# Tuning a minibinder against a NUDIX protein

Target, a NUDIX domain-containing protein from Gammaproteobacteria: MRLLADLIHPSLTDLSGEKLYRQAVRGIVMRDDEILLLYTERYDDFSFPGGGVDEGESLIPALKRELQEETGVLVVGEPKPFGMVSEYQPYWKPQWPIMYQKSYWYQCEVALETTATKMEHYEIANGMRPQWVKLTDAINHNQQVLQAAPATMGLSIHRETHVLKQLAQKLALKHKC

Starting binder, 63 residues long: MDAERHIRRLQESHDIGLVDEIQAELKRSWKEAEGDPEAEEDVVRLNRALEDFLPRNGIHLPR

Predicted starting complex, target first:
Amino acid sequence: MRLLADLIHPSLTDLSGEKLYRQAVRGIVMRDDEILLLYTERYDDFSFPGGGVDEGESLIPALKRELQEETGVLVVGEPKPFGMVSEYQPYWKPQWPIMYQKSYWYQCEVALETTATKMEHYEIANGMRPQWVKLTDAINHNQQVLQAAPATMGLSIHRETHVLKQLAQKLALKHKC
Amino acid sequence: MDAERHIRRLQESHDIGLVDEIQAELKRSWKEAEGDPEAEEDVVRLNRALEDFLPRNGIHLPR
Repeated sequence: MRLLADLIHPSLTDLSGEKLYRQAVRGIVMRDDEILLLYTERYDDFSFPGGGVDEGESLIPALKRELQEETGVLVVGEPKPFGMVSEYQPYWKPQWPIMYQKSYWYQCEVALETTATKMEHYEIANGMRPQWVKLTDAINHNQQVLQAAPATMGLSIHRETHVLKQLAQKLALKHKC
Repeated sequence: MDAERHIRRLQESHDIGLVDEIQAELKRSWKEAEGDPEAEEDVVRLNRALEDFLPRNGIHLPR
């Protein structure tokens, strides 16, 4: 899968420490010029539906599980690889001062019917909601948040916004005459 | 769960050891709060206190 970005949190000046490895999967679900994203009130940002891959779980099962749990959509057919992002950020446990995460994006087709969501406590507490939004509106919104954000902001909004822009560029090329 | 005690600890401490303790409490309390709106609200309040604590101490949970 193509590497879209390699992100390093600005607070990390030395990458030689022990690393906790994490894998995540993210879904790209389009409907015309709209995309299915998660809006999170606490962060005031848009992110792709998805999350961590459980131990012993493969990427595609994790993708289907996370999409269903967070948005209620059911993936149909085979998801198409889009790209990946790697990132290094500080972690709070002494034995792993660094978390090294790889996130994999897939373009997904979904069924017309949806199911009930199954959100985690932190998703509900942070005001997370699935939302169809115009791709350009989500990008502009996240860019405004990034412009106002303090330097201590986590990598997530940077990662998600980078991929949203890459998707928009790819779609614009498809519409060239 | 005594949400006010945990919230007070998060507000008054810089001990990052609290992250693991409070996360474990949130997971346990969420499971026990099923169908109880007041208990669910306590979990929400404690989660918000943890989320405020993290950036003050240079930590970001995986998203």

The site includes a helical patch of the target around H121, Y122, A125 and N126, met by the binder's second and third helices. Helix 3 also reaches target R42 and Y43. Target loop residue W92 touches helix 2 and the binder's C-terminal tail, whose tip extends to target R26 and R159.

All structures and outcomes here are computed, and none has been confirmed by experiment. Each candidate makes one mutation in the baseline, the best design up to that point.

## 1. K27G

What happens when K27, in binder helix 2, becomes glycine?

Prediction: Computed binding goes down, and the starting design remains the baseline. Lysine and glycine both only graze target H121. Elsewhere, the tail gains contacts with target L155 and Y91, but binder D20 loses its hydrogen bond to target W92, and binder H60 loses its bond to the target's G154 backbone. Glycine may loosen the helix and so disturb distant contacts.

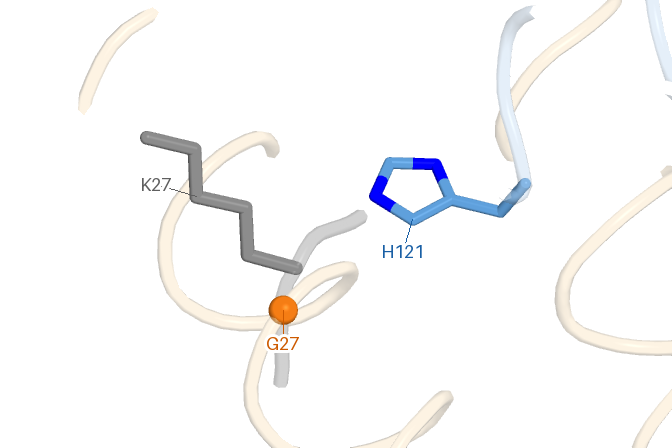
K27G beside target H121, with the old side chain in gray, the new one in orange and the target in blue. Only one of the repeated predictions is pictured each time, with dashes for its possible hydrogen bonds; the text follows the consensus of the predictions, so the two can differ.

## 2. P55E

How does glutamate fare in place of P55 in binder helix 3?

Prediction: The modelled interaction gets stronger, and P55E joins the baseline. Proline has no lasting contact with the target, whereas glutamate forms a salt bridge with target R42. Binder R63 also gains a hydrogen bond to target S156. Charge pairing probably helps, and replacing proline, which lacks a backbone NH, may also suit the helix.

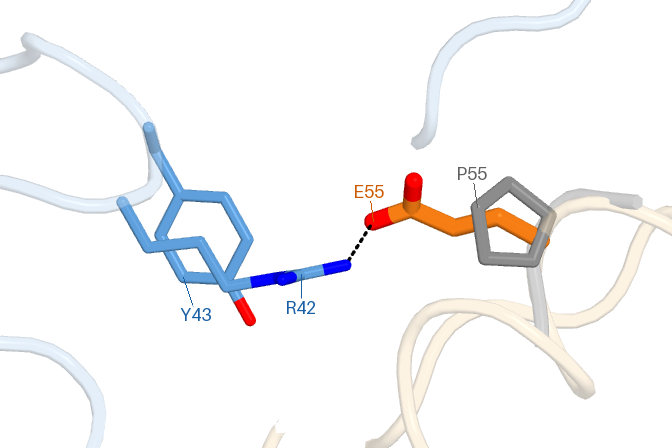
P55E with target R42 and Y43.

## 3. N47S

What follows from shortening N47, in binder helix 3, to serine?

Prediction: Computed binding goes up sharply, so N47S is carried forward. Asparagine rests against target Y122 and A125; serine instead touches target H121 and hydrogen-bonds to it. The smaller side chain seems to place a polar group just where the histidine can use it. The gain comes even though binder I16 loses contact with target W92 and binder E51 loses a hydrogen bond to target N126.

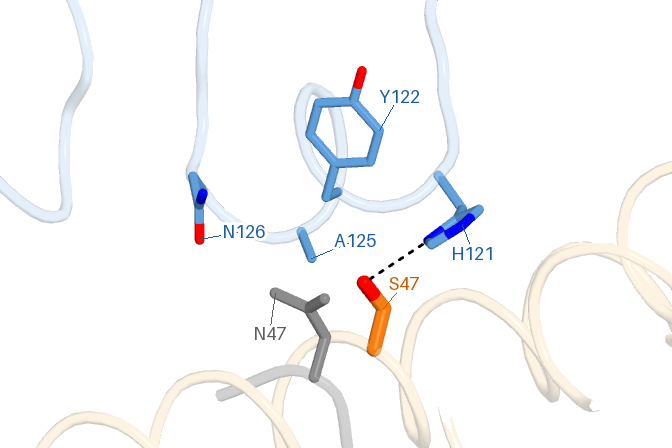
N47S among target H121, Y122, A125 and N126.

## 4. E51Y

What if tyrosine replaces E51 in binder helix 3?

Prediction: This candidate outperforms the baseline in silico and takes its place. Glutamate touches target R42 and N126 and makes hydrogen bonds with R42 and Y43. Tyrosine gives up those bonds but lies against target R42, Y122 and N126, suggesting that a broad ring fits this surface better. Meanwhile, binder R48 gains a backbone hydrogen bond with target R42, and binder R63 loses its bond to target S156.

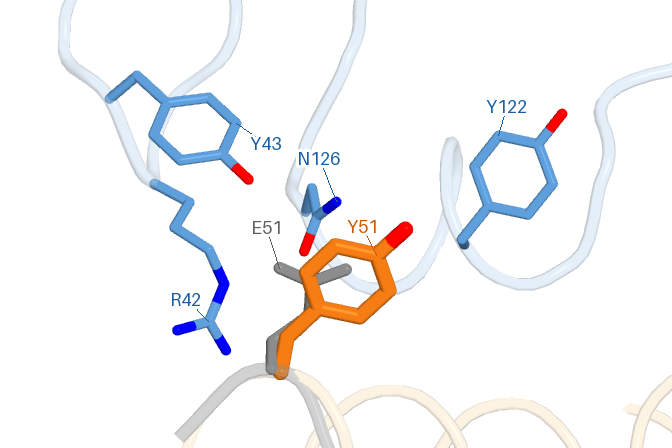
E51Y with target R42, Y43, Y122 and N126.

## 5. L26R

How does the complex respond to arginine at L26 of binder helix 2?

Prediction: The candidate is predicted to bind far more weakly, and leucine stays. Both residues contact target H121, but with arginine present, binder S47 shifts its packing from target H121 to Y122. A long, charged side chain may upset the close fit around the histidine.

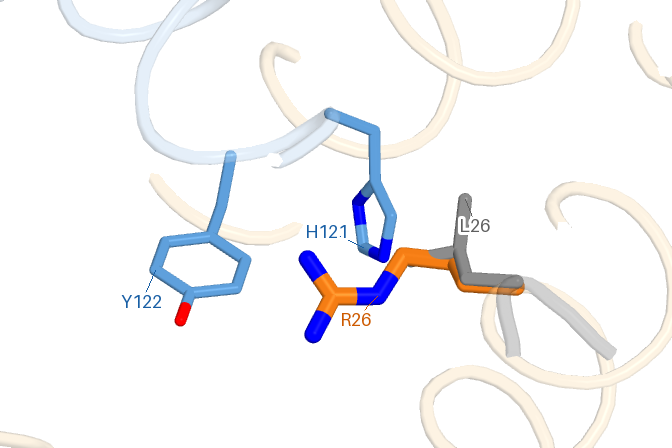
L26R near target H121 and Y122.

## 6. Y51F

Does it matter if binder Y51 loses its hydroxyl and becomes phenylalanine?

Prediction: Computed binding is essentially unchanged, and the baseline keeps tyrosine. Phenylalanine meets the same target residues, R42, Y122 and N126. The ring, rather than the hydroxyl, therefore appears to be the useful part.

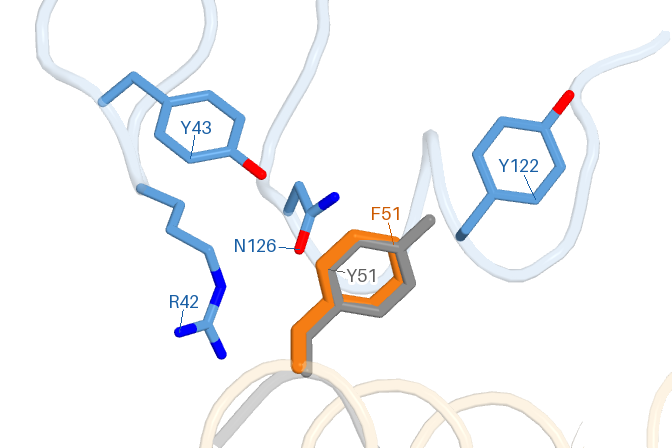
Y51F alongside target R42, Y43, Y122 and N126.

## 7. W30N

What comes of exchanging W30, in binder helix 2, for asparagine?

Prediction: The modelled interaction gets weaker, so the mutation is dropped. Tryptophan spans target E120, H121 and I124, while asparagine reaches only H121. The small amide probably cannot replace the nonpolar surface that the indole ring lays across this patch.

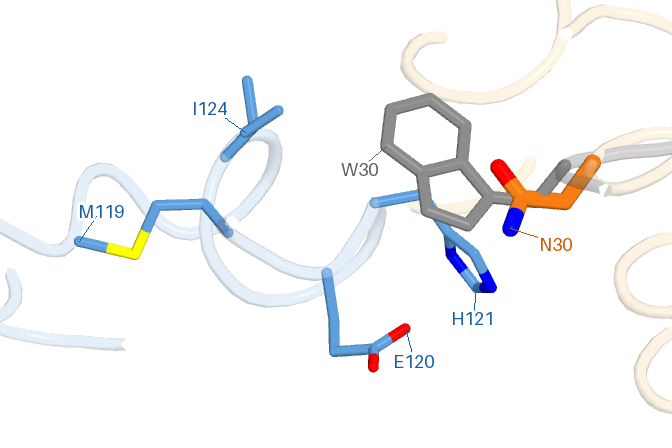
W30N with target M119, E120, H121 and I124.

## 8. I59M

How does methionine compare with I59 in the binder's tail?

Prediction: It underperforms in silico, and isoleucine remains. Isoleucine sits against target W92, whereas methionine contacts target P90 and Y91 instead. The flexible, unbranched chain may fit this spot less snugly than a compact, branched one.

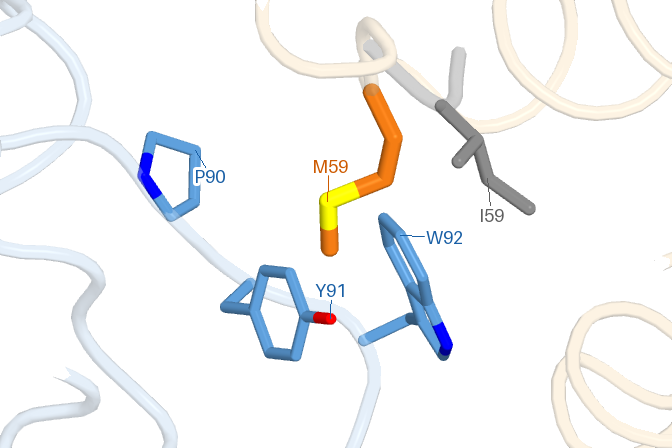
I59M beside target P90, Y91 and W92.

## 9. L61F

What does phenylalanine do in place of the tail's L61?

Prediction: The modelled interaction holds about steady, leaving the baseline as it is. Leucine only brushes target W92, and phenylalanine makes fuller contact with it. The contacts do not explain why that brings no advantage.

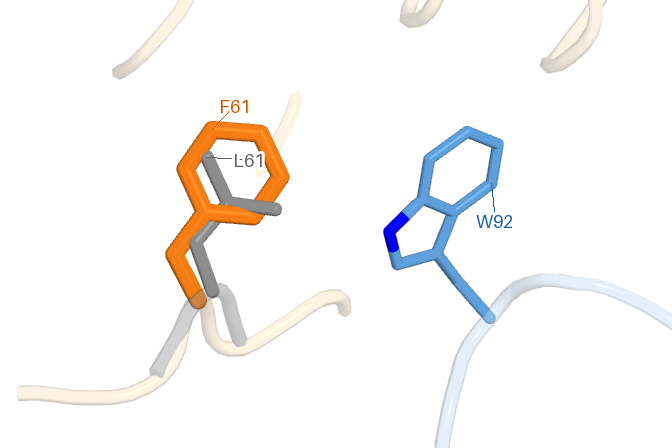
L61F next to target W92.

## 10. I59F

And if phenylalanine replaces binder I59?

Prediction: I59F is predicted to destabilize the complex and is not kept. The ring touches target W92 as isoleucine does, and binder I16 gains a contact there too, so lost contacts cannot account for the result. Taken with I59M, it suggests that side-chain shape matters here beyond simply being hydrophobic.

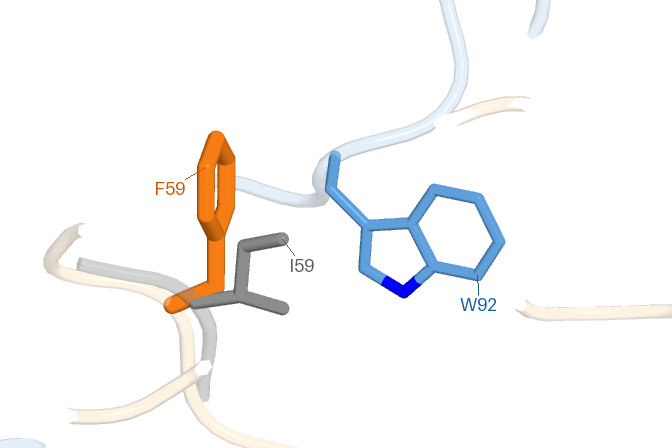
I59F with target W92.

## 11. D52G

What is the effect of glycine at D52 in binder helix 3?

Prediction: Computed binding stays about level, and aspartate is retained. Its salt bridge to target R42 gives way to a faint contact, and binder R48 loses its backbone hydrogen bond with the same arginine. Binder E55 also pairs with target R42, which may make the aspartate's charge dispensable.

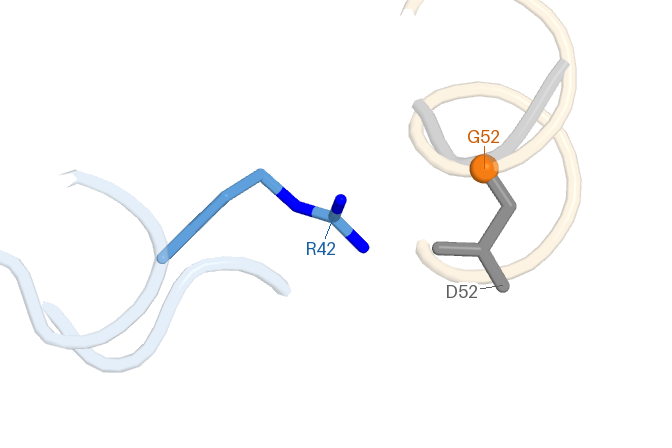
D52G near target R42.

## 12. H60N

How does the binder fare with asparagine at the tail's H60?

Prediction: It performs much like the baseline in silico, so histidine stays. Histidine hydrogen-bonds to the backbone of target T152 and lies against M153 and G154; asparagine merely skims them. Close contact with this target loop seems to contribute little.

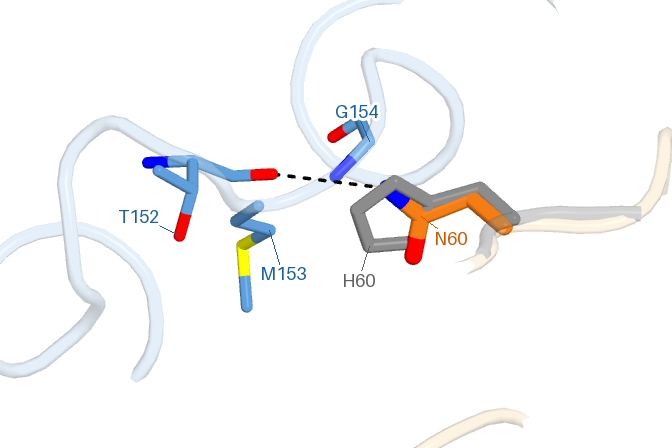
H60N beside target T152, M153 and G154.

## 13. R48K

What happens when lysine stands in for R48 in binder helix 3?

Prediction: Expected affinity hardly moves, and the baseline keeps arginine. Lysine preserves the backbone hydrogen bond with target R42 and adds a contact with target A125. Both side chains are long, flexible and positive, which plausibly makes them interchangeable.

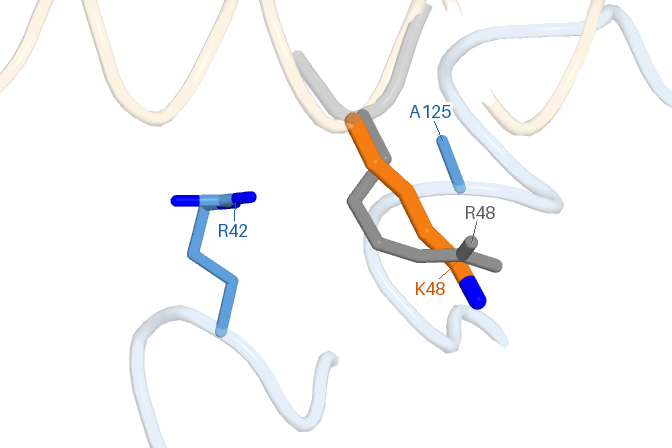
R48K with target R42 and A125.

## 14. R63A

What if the binder's C-terminal R63 is trimmed to alanine?

Prediction: The candidate is predicted to bind about as tightly, and the baseline stands. The salt bridge to target D45 and contacts with target Y43 and S156 disappear, as does binder R48's backbone bond with target R42. Alanine nevertheless keeps the backbone hydrogen bonds to target R22, R26 and R159. The main chain, which ends here in a negative carboxylate, is probably what these arginines recognize.

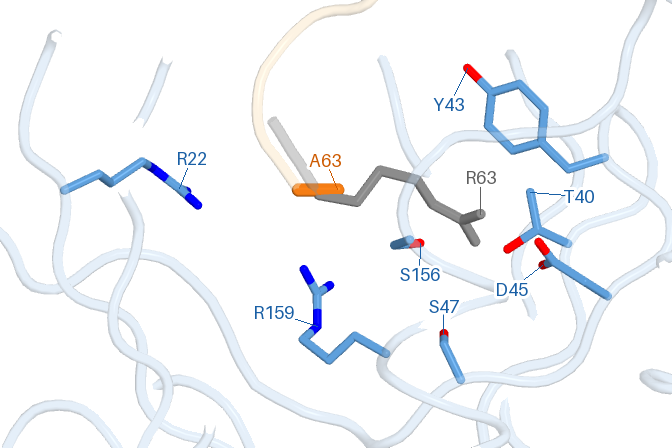
R63A amid target residues including R22, Y43, D45, S156 and R159.

## 15. R48W

How does tryptophan behave in place of binder R48?

Prediction: Computed binding goes down steeply, and the mutation is discarded. Tryptophan touches target A125, but the backbone hydrogen bond with target R42 is gone. That loss alone is an unlikely cause, since D52G and R63A shed the same bond with little effect. Given that lysine is tolerated, the rigid bulk or the missing positive charge is a likelier one.

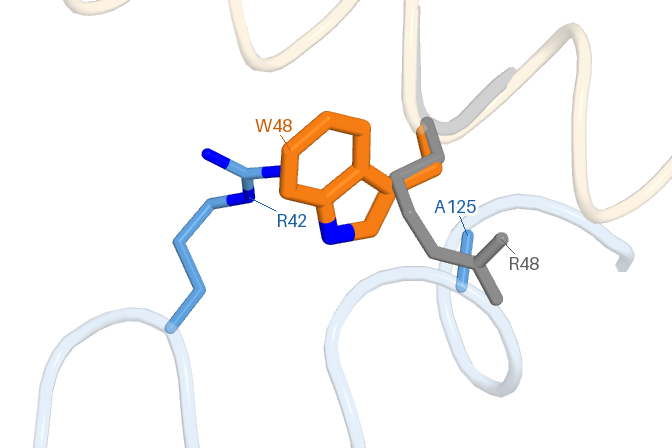
R48W beside target R42 and A125.

## 16. V19I

Does enlarging V19, in binder helix 2, to isoleucine make a difference?

Prediction: The modelled complex is about as stable as before, and valine remains. Either residue leans on target W92, while binder H60 picks up a hydrogen bond to the target's G154 backbone. There appears to be room for the extra carbon, but little to gain from it.

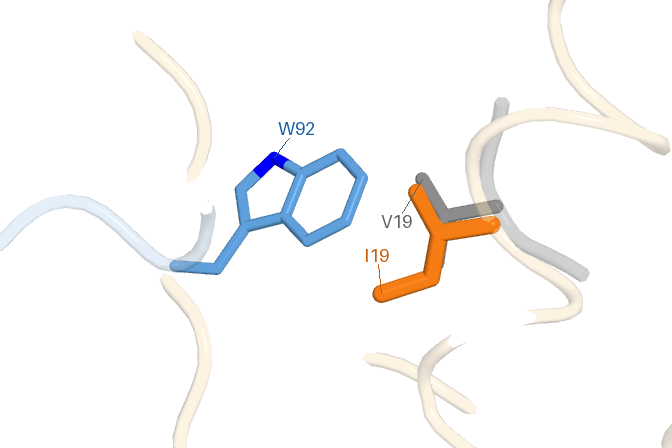
V19I alongside target W92.

## 17. V43H

What results from putting histidine at V43 in binder helix 3?

Prediction: This candidate is predicted to bind more weakly, so the baseline keeps valine. Valine nestles against target H121, which the new histidine scarcely reaches despite its greater size. The polar ring probably cannot settle into the space that a small nonpolar side chain fills.

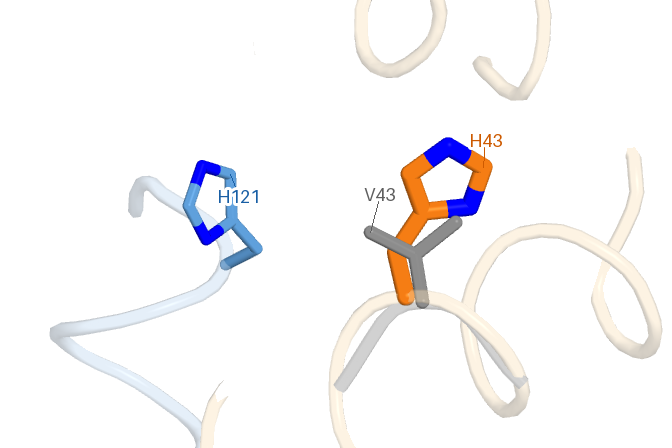
V43H next to target H121.

## What does this target want from a binder?

The best design carries P55E, N47S and E51Y. It far outperforms the starting binder in silico, and its interface is predicted with confidence.

Final sequence: MDAERHIRRLQESHDIGLVDEIQAELKRSWKEAEGDPEAEEDVVRLSRALYDFLERNGIHLPR

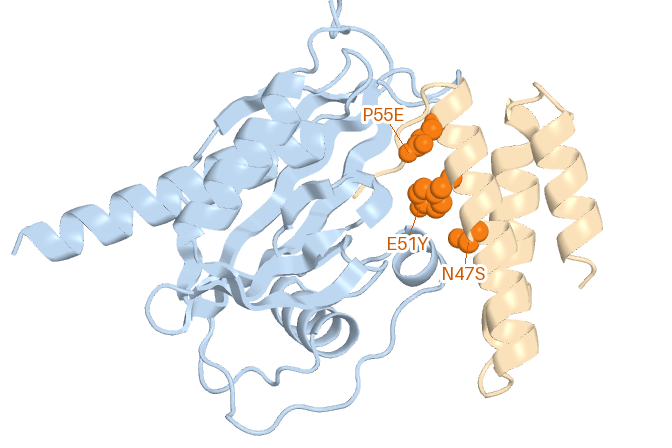
The final complex, with the target in pale blue, the binder in pale orange and the side chains changed by P55E, N47S and E51Y as orange spheres.

The predictions favor a close fit around target H121: a small hydrogen-bonding serine at binder position 47, aliphatic side chains at 26 and 43, and a broad tryptophan at 30. Around target R42, they favor glutamate at binder position 55, an aromatic ring at 51, either tyrosine or phenylalanine, and arginine or lysine at 48.

Against target W92, isoleucine is the preferred residue of those tried at binder position 59, while valine and isoleucine serve alike at 19. The binder's terminus appears to engage target R22, R26 and R159 through its backbone. Binder positions 52, 60, 61 and 63 each tolerate the replacement tried, so a visible side-chain contact need not be an important one.

The predictions weigh most heavily against arginine at binder position 26 and tryptophan at 48. They also disfavor glycine at 27, asparagine at 30, histidine at 43, and methionine or phenylalanine at 59.